Client: The target is a thioredoxin-like fold domain-containing protein from Paenibacillaceae: MLIEVVTAGPGCSICEKALKAVSQVALEYPQIETQELHVVDQFERLQELGIFSAGAILINRKVEFTSLPSLSKLRERVQDLLNT

The starting nanobody, numbered sequentially, is: QVQLQESGGGLVQAGGSLRLSCAASGTGYRIWTMGWYRQAPGKERELVASIDLDGSTIYADSVKGRFTISRDNAKNTVYLQMNSLKPEDTAVYYCAVVASPIPGPYNLYRYWGQGTQVTVSS

Folding the sequences together gives this model.
């Protein structure tokens, strides 16, 4: 399972909150891999996906959260996807 | 890179207690989540407990009420207090962390300790 986190660079408080939540599920599920999607480096892809904010989360290359979810929502979605 | 050093494993009688420690070392990383896995012979590695930067914890159902995870953020050290130990708790215990580089991309990396043996005799 790949979790991609949309980031805006240093000093991004929403990015840090997203990484904290994703780090918890990444420890819980060893099959999870993570990757940063920086808004500058991934501009064309993010524009095609309709994503314009840091803290958005993709799972298995699909947009799952367009803004920062709670840890419980993130965990619930990860668990649901791992059961399919 | 992050390096993990576990300590505190050993042989103990059923009903006894052990305290595991794991120190994370390495410059240029932020340690987000720390935790413990265990692997018994012939079984898959399983999560025992985890703790995030804010102290939020998760426990496996089999250890709830018996094990307590804690961390010292100043020392980047995670602890597992194991009470009321059972023979079924016999396993190699692995420290695990999720960290990101500083400065650098916000990629998250998982690191594993070498493992420490816990043996609970009946």

Consultant: All structures and binding effects here are computed predictions, with no experimental measurements behind them.

Client: The first step is p.Tyr106Gly. This CDR3 tyrosine lies against target Thr7, Gly9, Leu19 and Glu36, with a backbone hydrogen bond to Glu36.

Consultant: It ranks lower, so the parent sequence stays. Glycine only grazes Glu36, suggesting that a substantial side chain helps seat the loop.

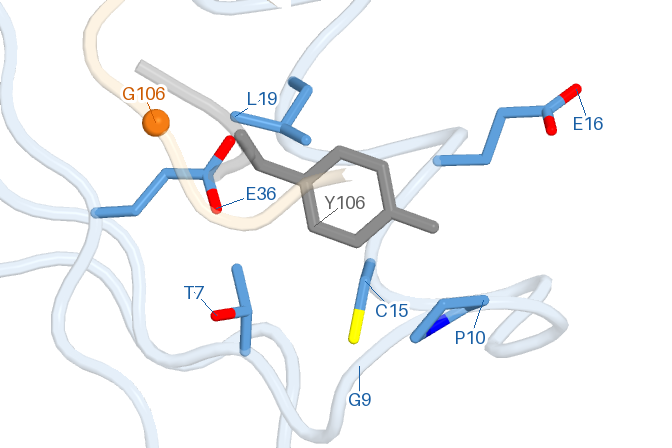
p.Tyr106Gly near target Leu19 and Glu36, with the old side chain gray, the new residue orange and the target blue. Only one of the repeated predictions is pictured each time, with dashes for its possible hydrogen bonds; some don't hold up in repeat predictions, and the text doesn't count them.

Client: What about p.Ile58Glu in CDR2, where isoleucine touches target Gln24 and Glu28?

Consultant: That is a predicted gain, and becomes the parent sequence. Glutamate forms a salt bridge with target Arg75, a charge that isoleucine cannot pair with.

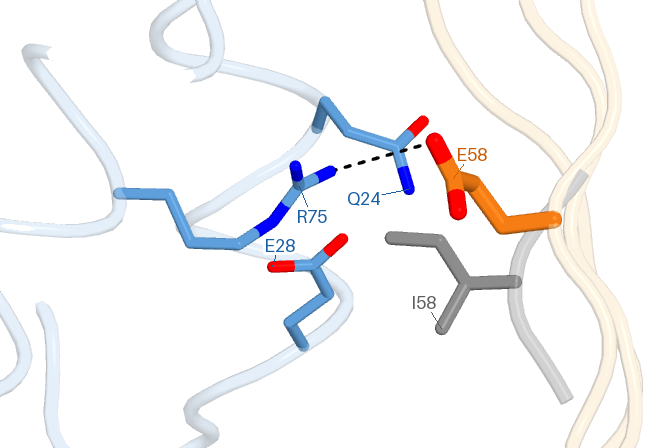
p.Ile58Glu with target Gln24, Glu28 and Arg75.

Client: Next is p.Ser50Ile/p.Pro105Leu. Ser50 in CDR2 hydrogen-bonds to target Gln24, while Pro105 in CDR3 just brushes Glu36.

Consultant: The pair underperforms badly in silico and is dropped. Ile50 trades the hydrogen bond for packing against target Gln24, Leu27 and Glu28, and Leu105 finds no lasting contact. Crowding at position 50 is plausible, but either change could be responsible.

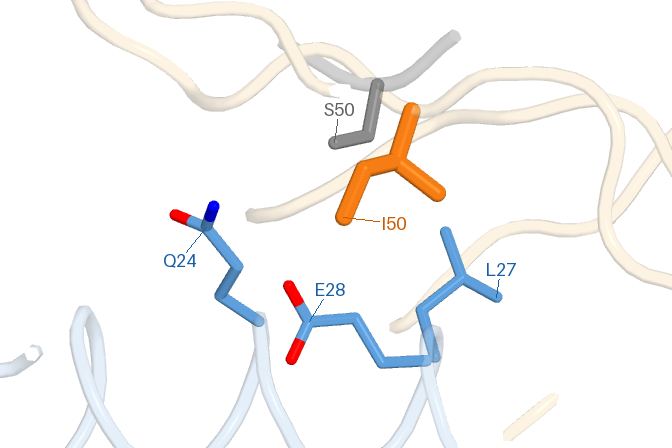
p.Ser50Ile with target Gln24, Leu27 and Glu28.

Client: And p.Arg30Asn? This CDR1 arginine makes a salt bridge with target Glu16.

Consultant: A large predicted loss, so arginine stays. Asparagine, shorter and neutral, makes no stable contact, probably leaving Glu16 without a charge partner.

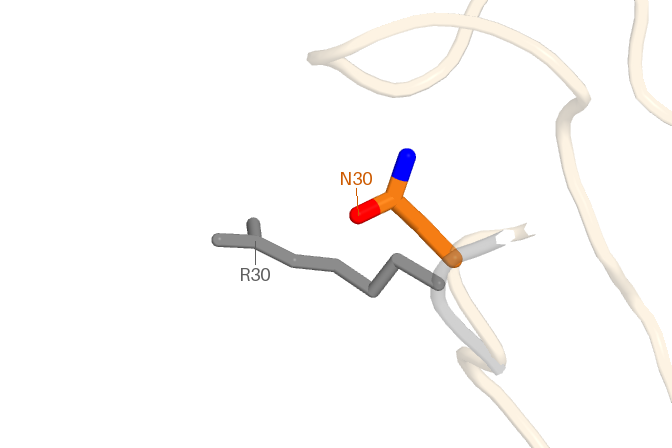
p.Arg30Asn, with the old binder overlaid on the new pose and no target residue near enough to draw.

Client: How does p.Leu53Ile fare? This CDR2 leucine has no consistent contact with the target.

Consultant: It ranks about level, and the parent sequence is kept. Isoleucine rests against target Lys20, which apparently adds little on its own.

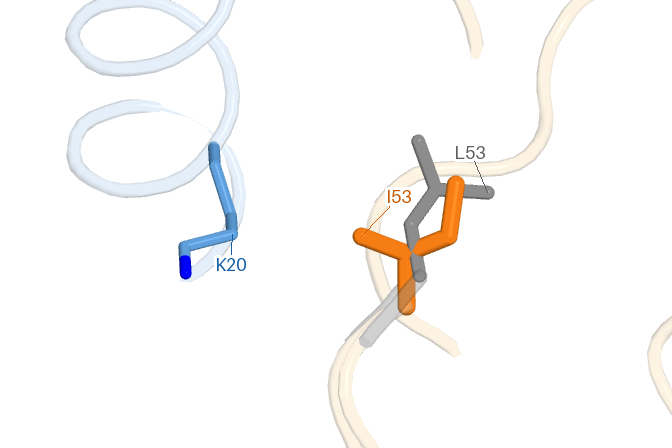
p.Leu53Ile beside target Lys20.

Client: Then p.Glu58Gln, at the glutamate paired with target Arg75?

Consultant: Glutamine ranks lower and is set aside. It only skims target Gln24, Glu28 and Arg75. Since its shape is nearly that of glutamate, the negative charge is probably what counts.

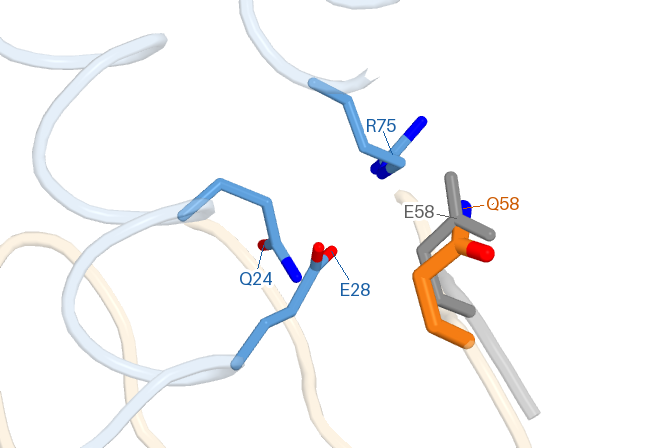
p.Glu58Gln with target Gln24, Glu28 and Arg75.

Client: Consider p.Asn107Ser/p.Leu108Ala in CDR3. Asn107 touches target Gln35 and hydrogen-bonds to the Glu36 backbone. Leu108 nestles among target Leu19, Val22, Ser23 and Thr34, bonding to Thr34 through its backbone.

Consultant: The predicted loss is large, and neither is kept. No reliable binding arrangement emerges. Shrinking Leu108 might remove a hydrophobic anchor between the target's helix and strand, though this step cannot separate the two changes.

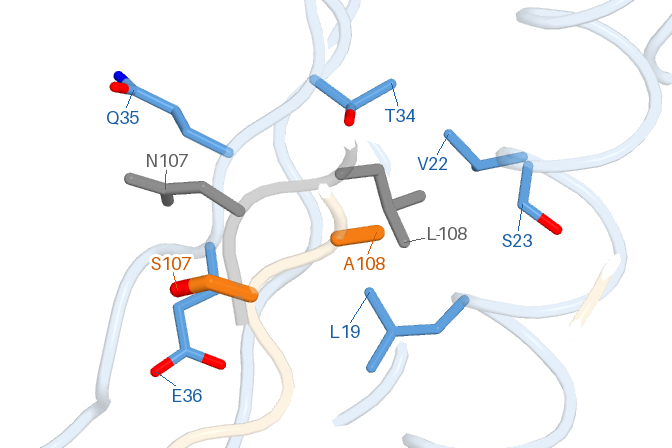
p.Asn107Ser/p.Leu108Ala with target Leu19, Val22, Ser23, Thr34, Gln35 and Glu36.

Client: What happens with p.Asp54Met? This CDR2 aspartate lies against target Lys20 and forms a salt bridge with it.

Consultant: It ranks far lower, so aspartate remains. Methionine still touches Lys20, and binder Asp52 picks up a salt bridge, but that seems a poor substitute for a charge at position 54.

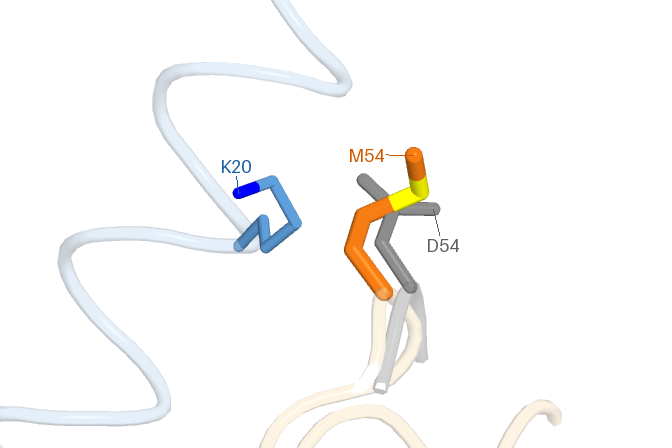
p.Asp54Met beside target Lys20.

Client: Now p.Leu53Ile/p.Pro103Gly, in CDR2 and CDR3. Neither original residue holds a contact with the target.

Consultant: Together they outperform the parent sequence in silico, and both are carried forward. Ile53 meets target Lys20, binder Trp112 now touches target Pro30, and Gly103 makes no lasting contact. As p.Leu53Ile alone was neutral, the glycine or the combination seems responsible, perhaps by letting CDR3 relax.

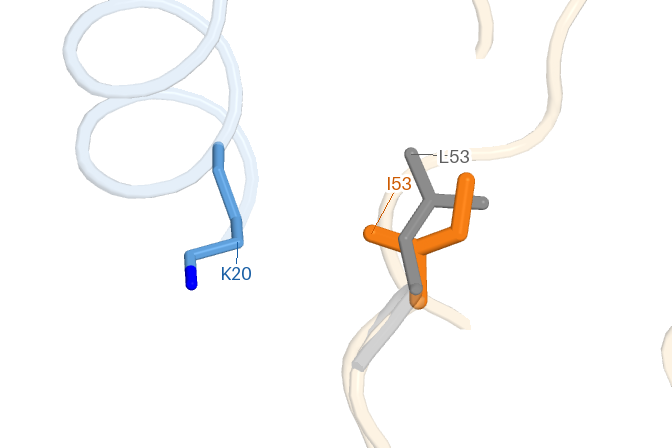
p.Leu53Ile, from the paired step, beside target Lys20.

Client: And p.Ile53Trp/p.Asn107His? Ile53 leans on target Lys20, and Asn107 bonds to the target's Glu36 backbone.

Consultant: This pair underperforms in silico and is discarded. Trp53 loses the Lys20 contact, while His107 lacks the hydrogen bond and only grazes target Thr34, Gln35 and Glu36. A looser hold on that strand could explain it, but neither change is isolated.

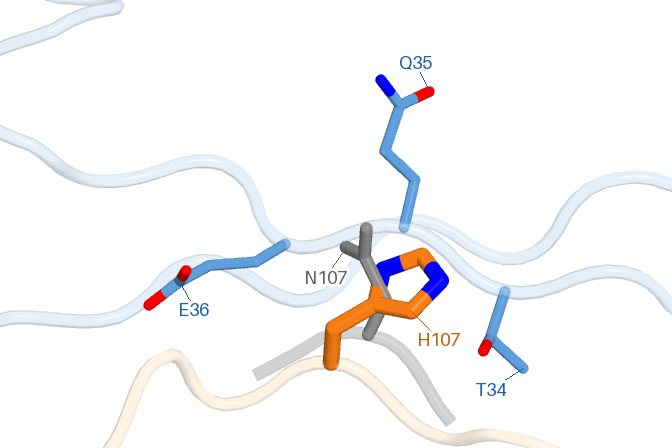
p.Asn107His with target Thr34, Gln35 and Glu36.

Client: What about p.Tyr106Phe? The tyrosine now contacts target Leu19 and Glu36, retaining its backbone bond to Glu36.

Consultant: The ranking is essentially unchanged, so tyrosine stays. Phenylalanine preserves that bond and sits against target Thr7, Cys12, Cys15 and Leu19. The hydroxyl appears dispensable.

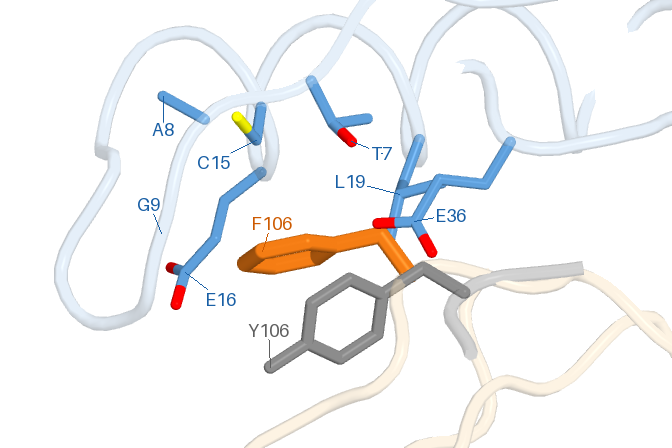
p.Tyr106Phe near target Thr7, Cys15, Leu19 and Glu36.

Client: Next, p.Asp54Tyr, at the aspartate bridging to target Lys20.

Consultant: It gives a large predicted loss and is not adopted. Tyrosine lies against Lys20 and binder Asp52 again takes the salt bridge. As with methionine, packing apparently cannot replace this carboxylate.

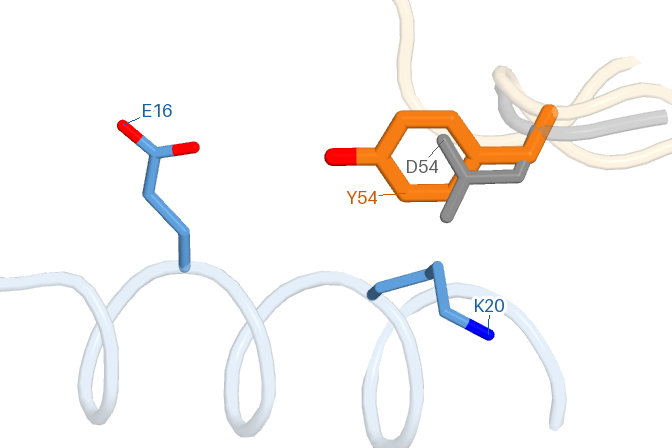
p.Asp54Tyr with target Glu16 and Lys20.

Client: How about p.Thr33Ile in CDR1? Threonine hydrogen-bonds to target Ser23 and fits against Ser23, Gln24 and Leu27.

Consultant: Isoleucine ranks lower, leaving the parent sequence as it is. It touches the same helix residues but has no hydroxyl, so the missing hydrogen bond is the likely cost.

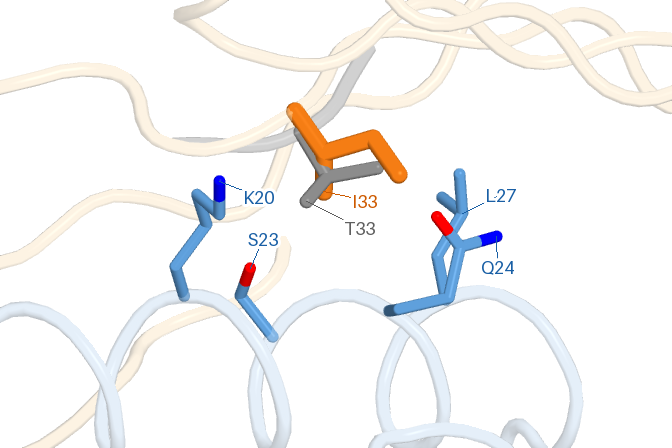
p.Thr33Ile with target Lys20, Ser23, Gln24 and Leu27.

Client: Then p.Arg30His/p.Tyr106Arg? Arg30 pairs with target Glu16, while Tyr106 contacts target Leu19 and Glu36.

Consultant: The result is a predicted tie, and the parent sequence stands. His30 loses touch with the target, but Arg106 forms salt bridges with Glu16 and Glu36 while keeping the Leu19 packing and backbone bond. The new arginine may compensate for the old one, though neither change appears alone.

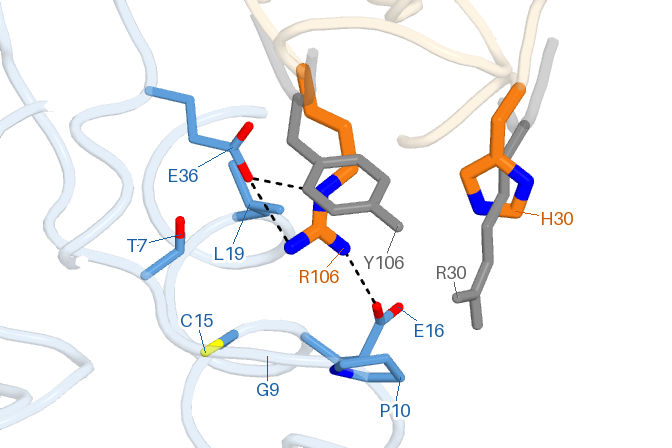
p.Arg30His/p.Tyr106Arg with target Glu16, Leu19 and Glu36.

Client: What does p.Arg110Leu do? This CDR3 arginine rests on target Pro30 and hydrogen-bonds to the backbone of target Ala26, Tyr29, Pro30 and Ile32.

Consultant: It ranks higher and joins the parent sequence. Leucine keeps only the Pro30 packing, so the contacts do not readily explain the gain. Possibly those hydrogen bonds fail to repay the cost of stripping water from arginine.

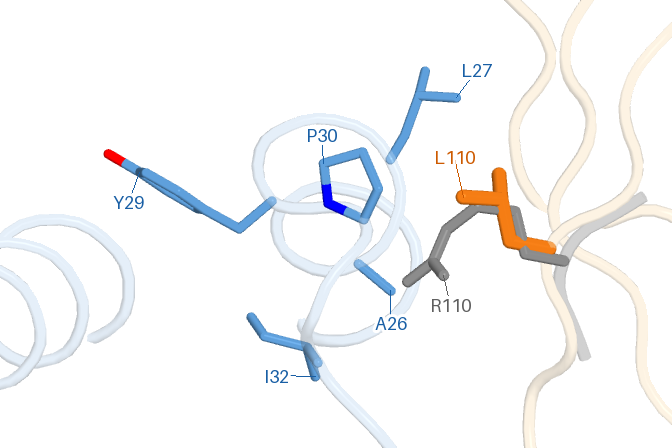
p.Arg110Leu with target Ala26, Tyr29, Pro30 and Ile32.

Client: And p.Ser50Asn, at the serine that hydrogen-bonds to target Gln24?

Consultant: It underperforms heavily in silico, so serine is retained. The complex cannot be placed with confidence. Asparagine is polar too, so size may be the obstacle, which would also fit the earlier pair containing Ile50.

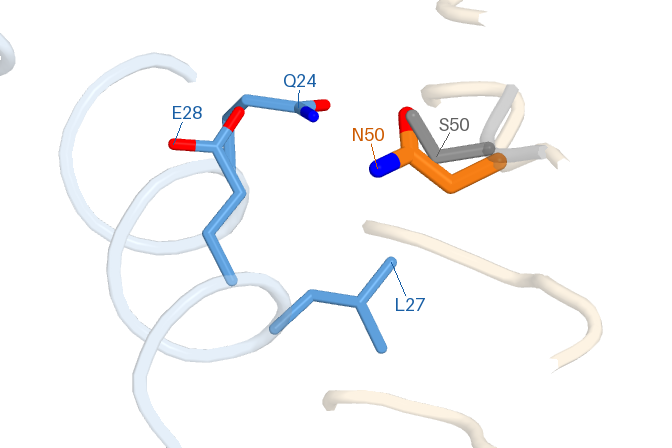
p.Ser50Asn overlaid on the earlier design's pose, with target Gln24, Leu27 and Glu28.

Client: What about p.Thr33Arg, where threonine bonds to target Ser23 and touches Gln24 and Leu27?

Consultant: That ranks far lower and is left out. No dependable pose is found, perhaps because a long, charged side chain cannot fit so close to the helix. With the isoleucine result, this points to a small residue bearing a hydroxyl.

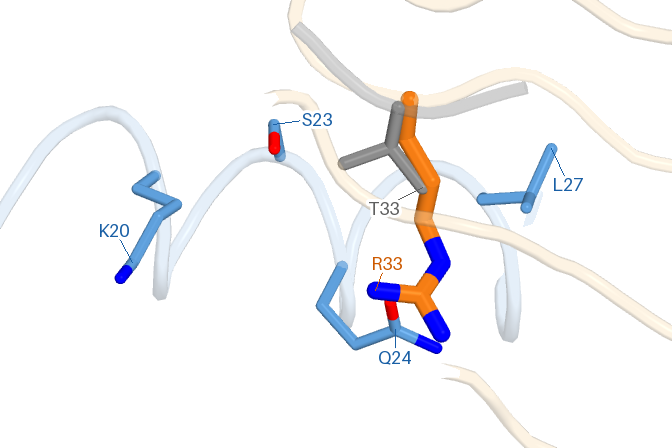
p.Thr33Arg overlaid on the earlier design's pose, with target Lys20, Ser23, Gln24 and Leu27.

Client: Which design comes out best overall?

Consultant: The one carrying p.Leu53Ile/p.Ile58Glu/p.Pro103Gly/p.Arg110Leu, which ranks far higher than the start and has a confidently predicted interface: QVQLQESGGGLVQAGGSLRLSCAASGTGYRIWTMGWYRQAPGKERELVASIDIDGSTEYADSVKGRFTISRDNAKNTVYLQMNSLKPEDTAVYYCAVVASPIGGPYNLYLYWGQGTQVTVSS

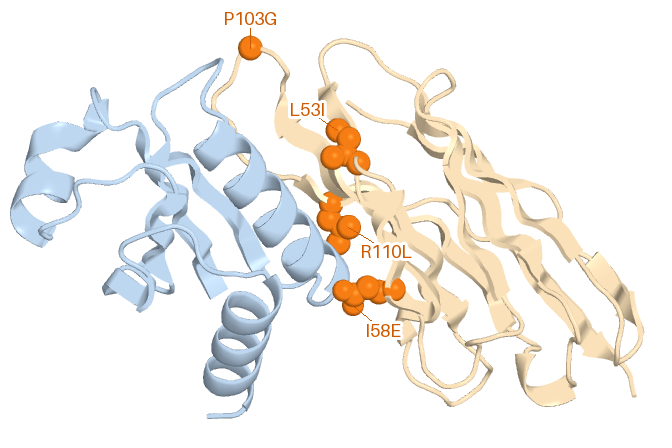
The final complex, target pale blue and binder pale orange, with side chains that differ from the start as orange spheres.

Client: So what does this target want from a binder?

Consultant: The predictions favor matched charges: binder Asp54 for target Lys20, Glu58 for target Arg75, and an arginine for target Glu16, from position 30 or possibly 106. Against the helix, they favor small hydroxyl residues, binder Thr33 at target Ser23 and Ser50 at target Gln24. Binder Trp32 and Val98 also cover that helix, although neither is varied here.

In CDR3, they favor a large side chain at 106, Asn107 and Leu108 kept together along the target strand, and leucine at 110 against target Pro30. Gly103 is favored in company with Ile53. The changes to avoid are enlarging 33 or 50, neutralizing 54 or 58, stripping 106 to glycine, shrinking 107 and 108 together, and leaving target Glu16 unpaired.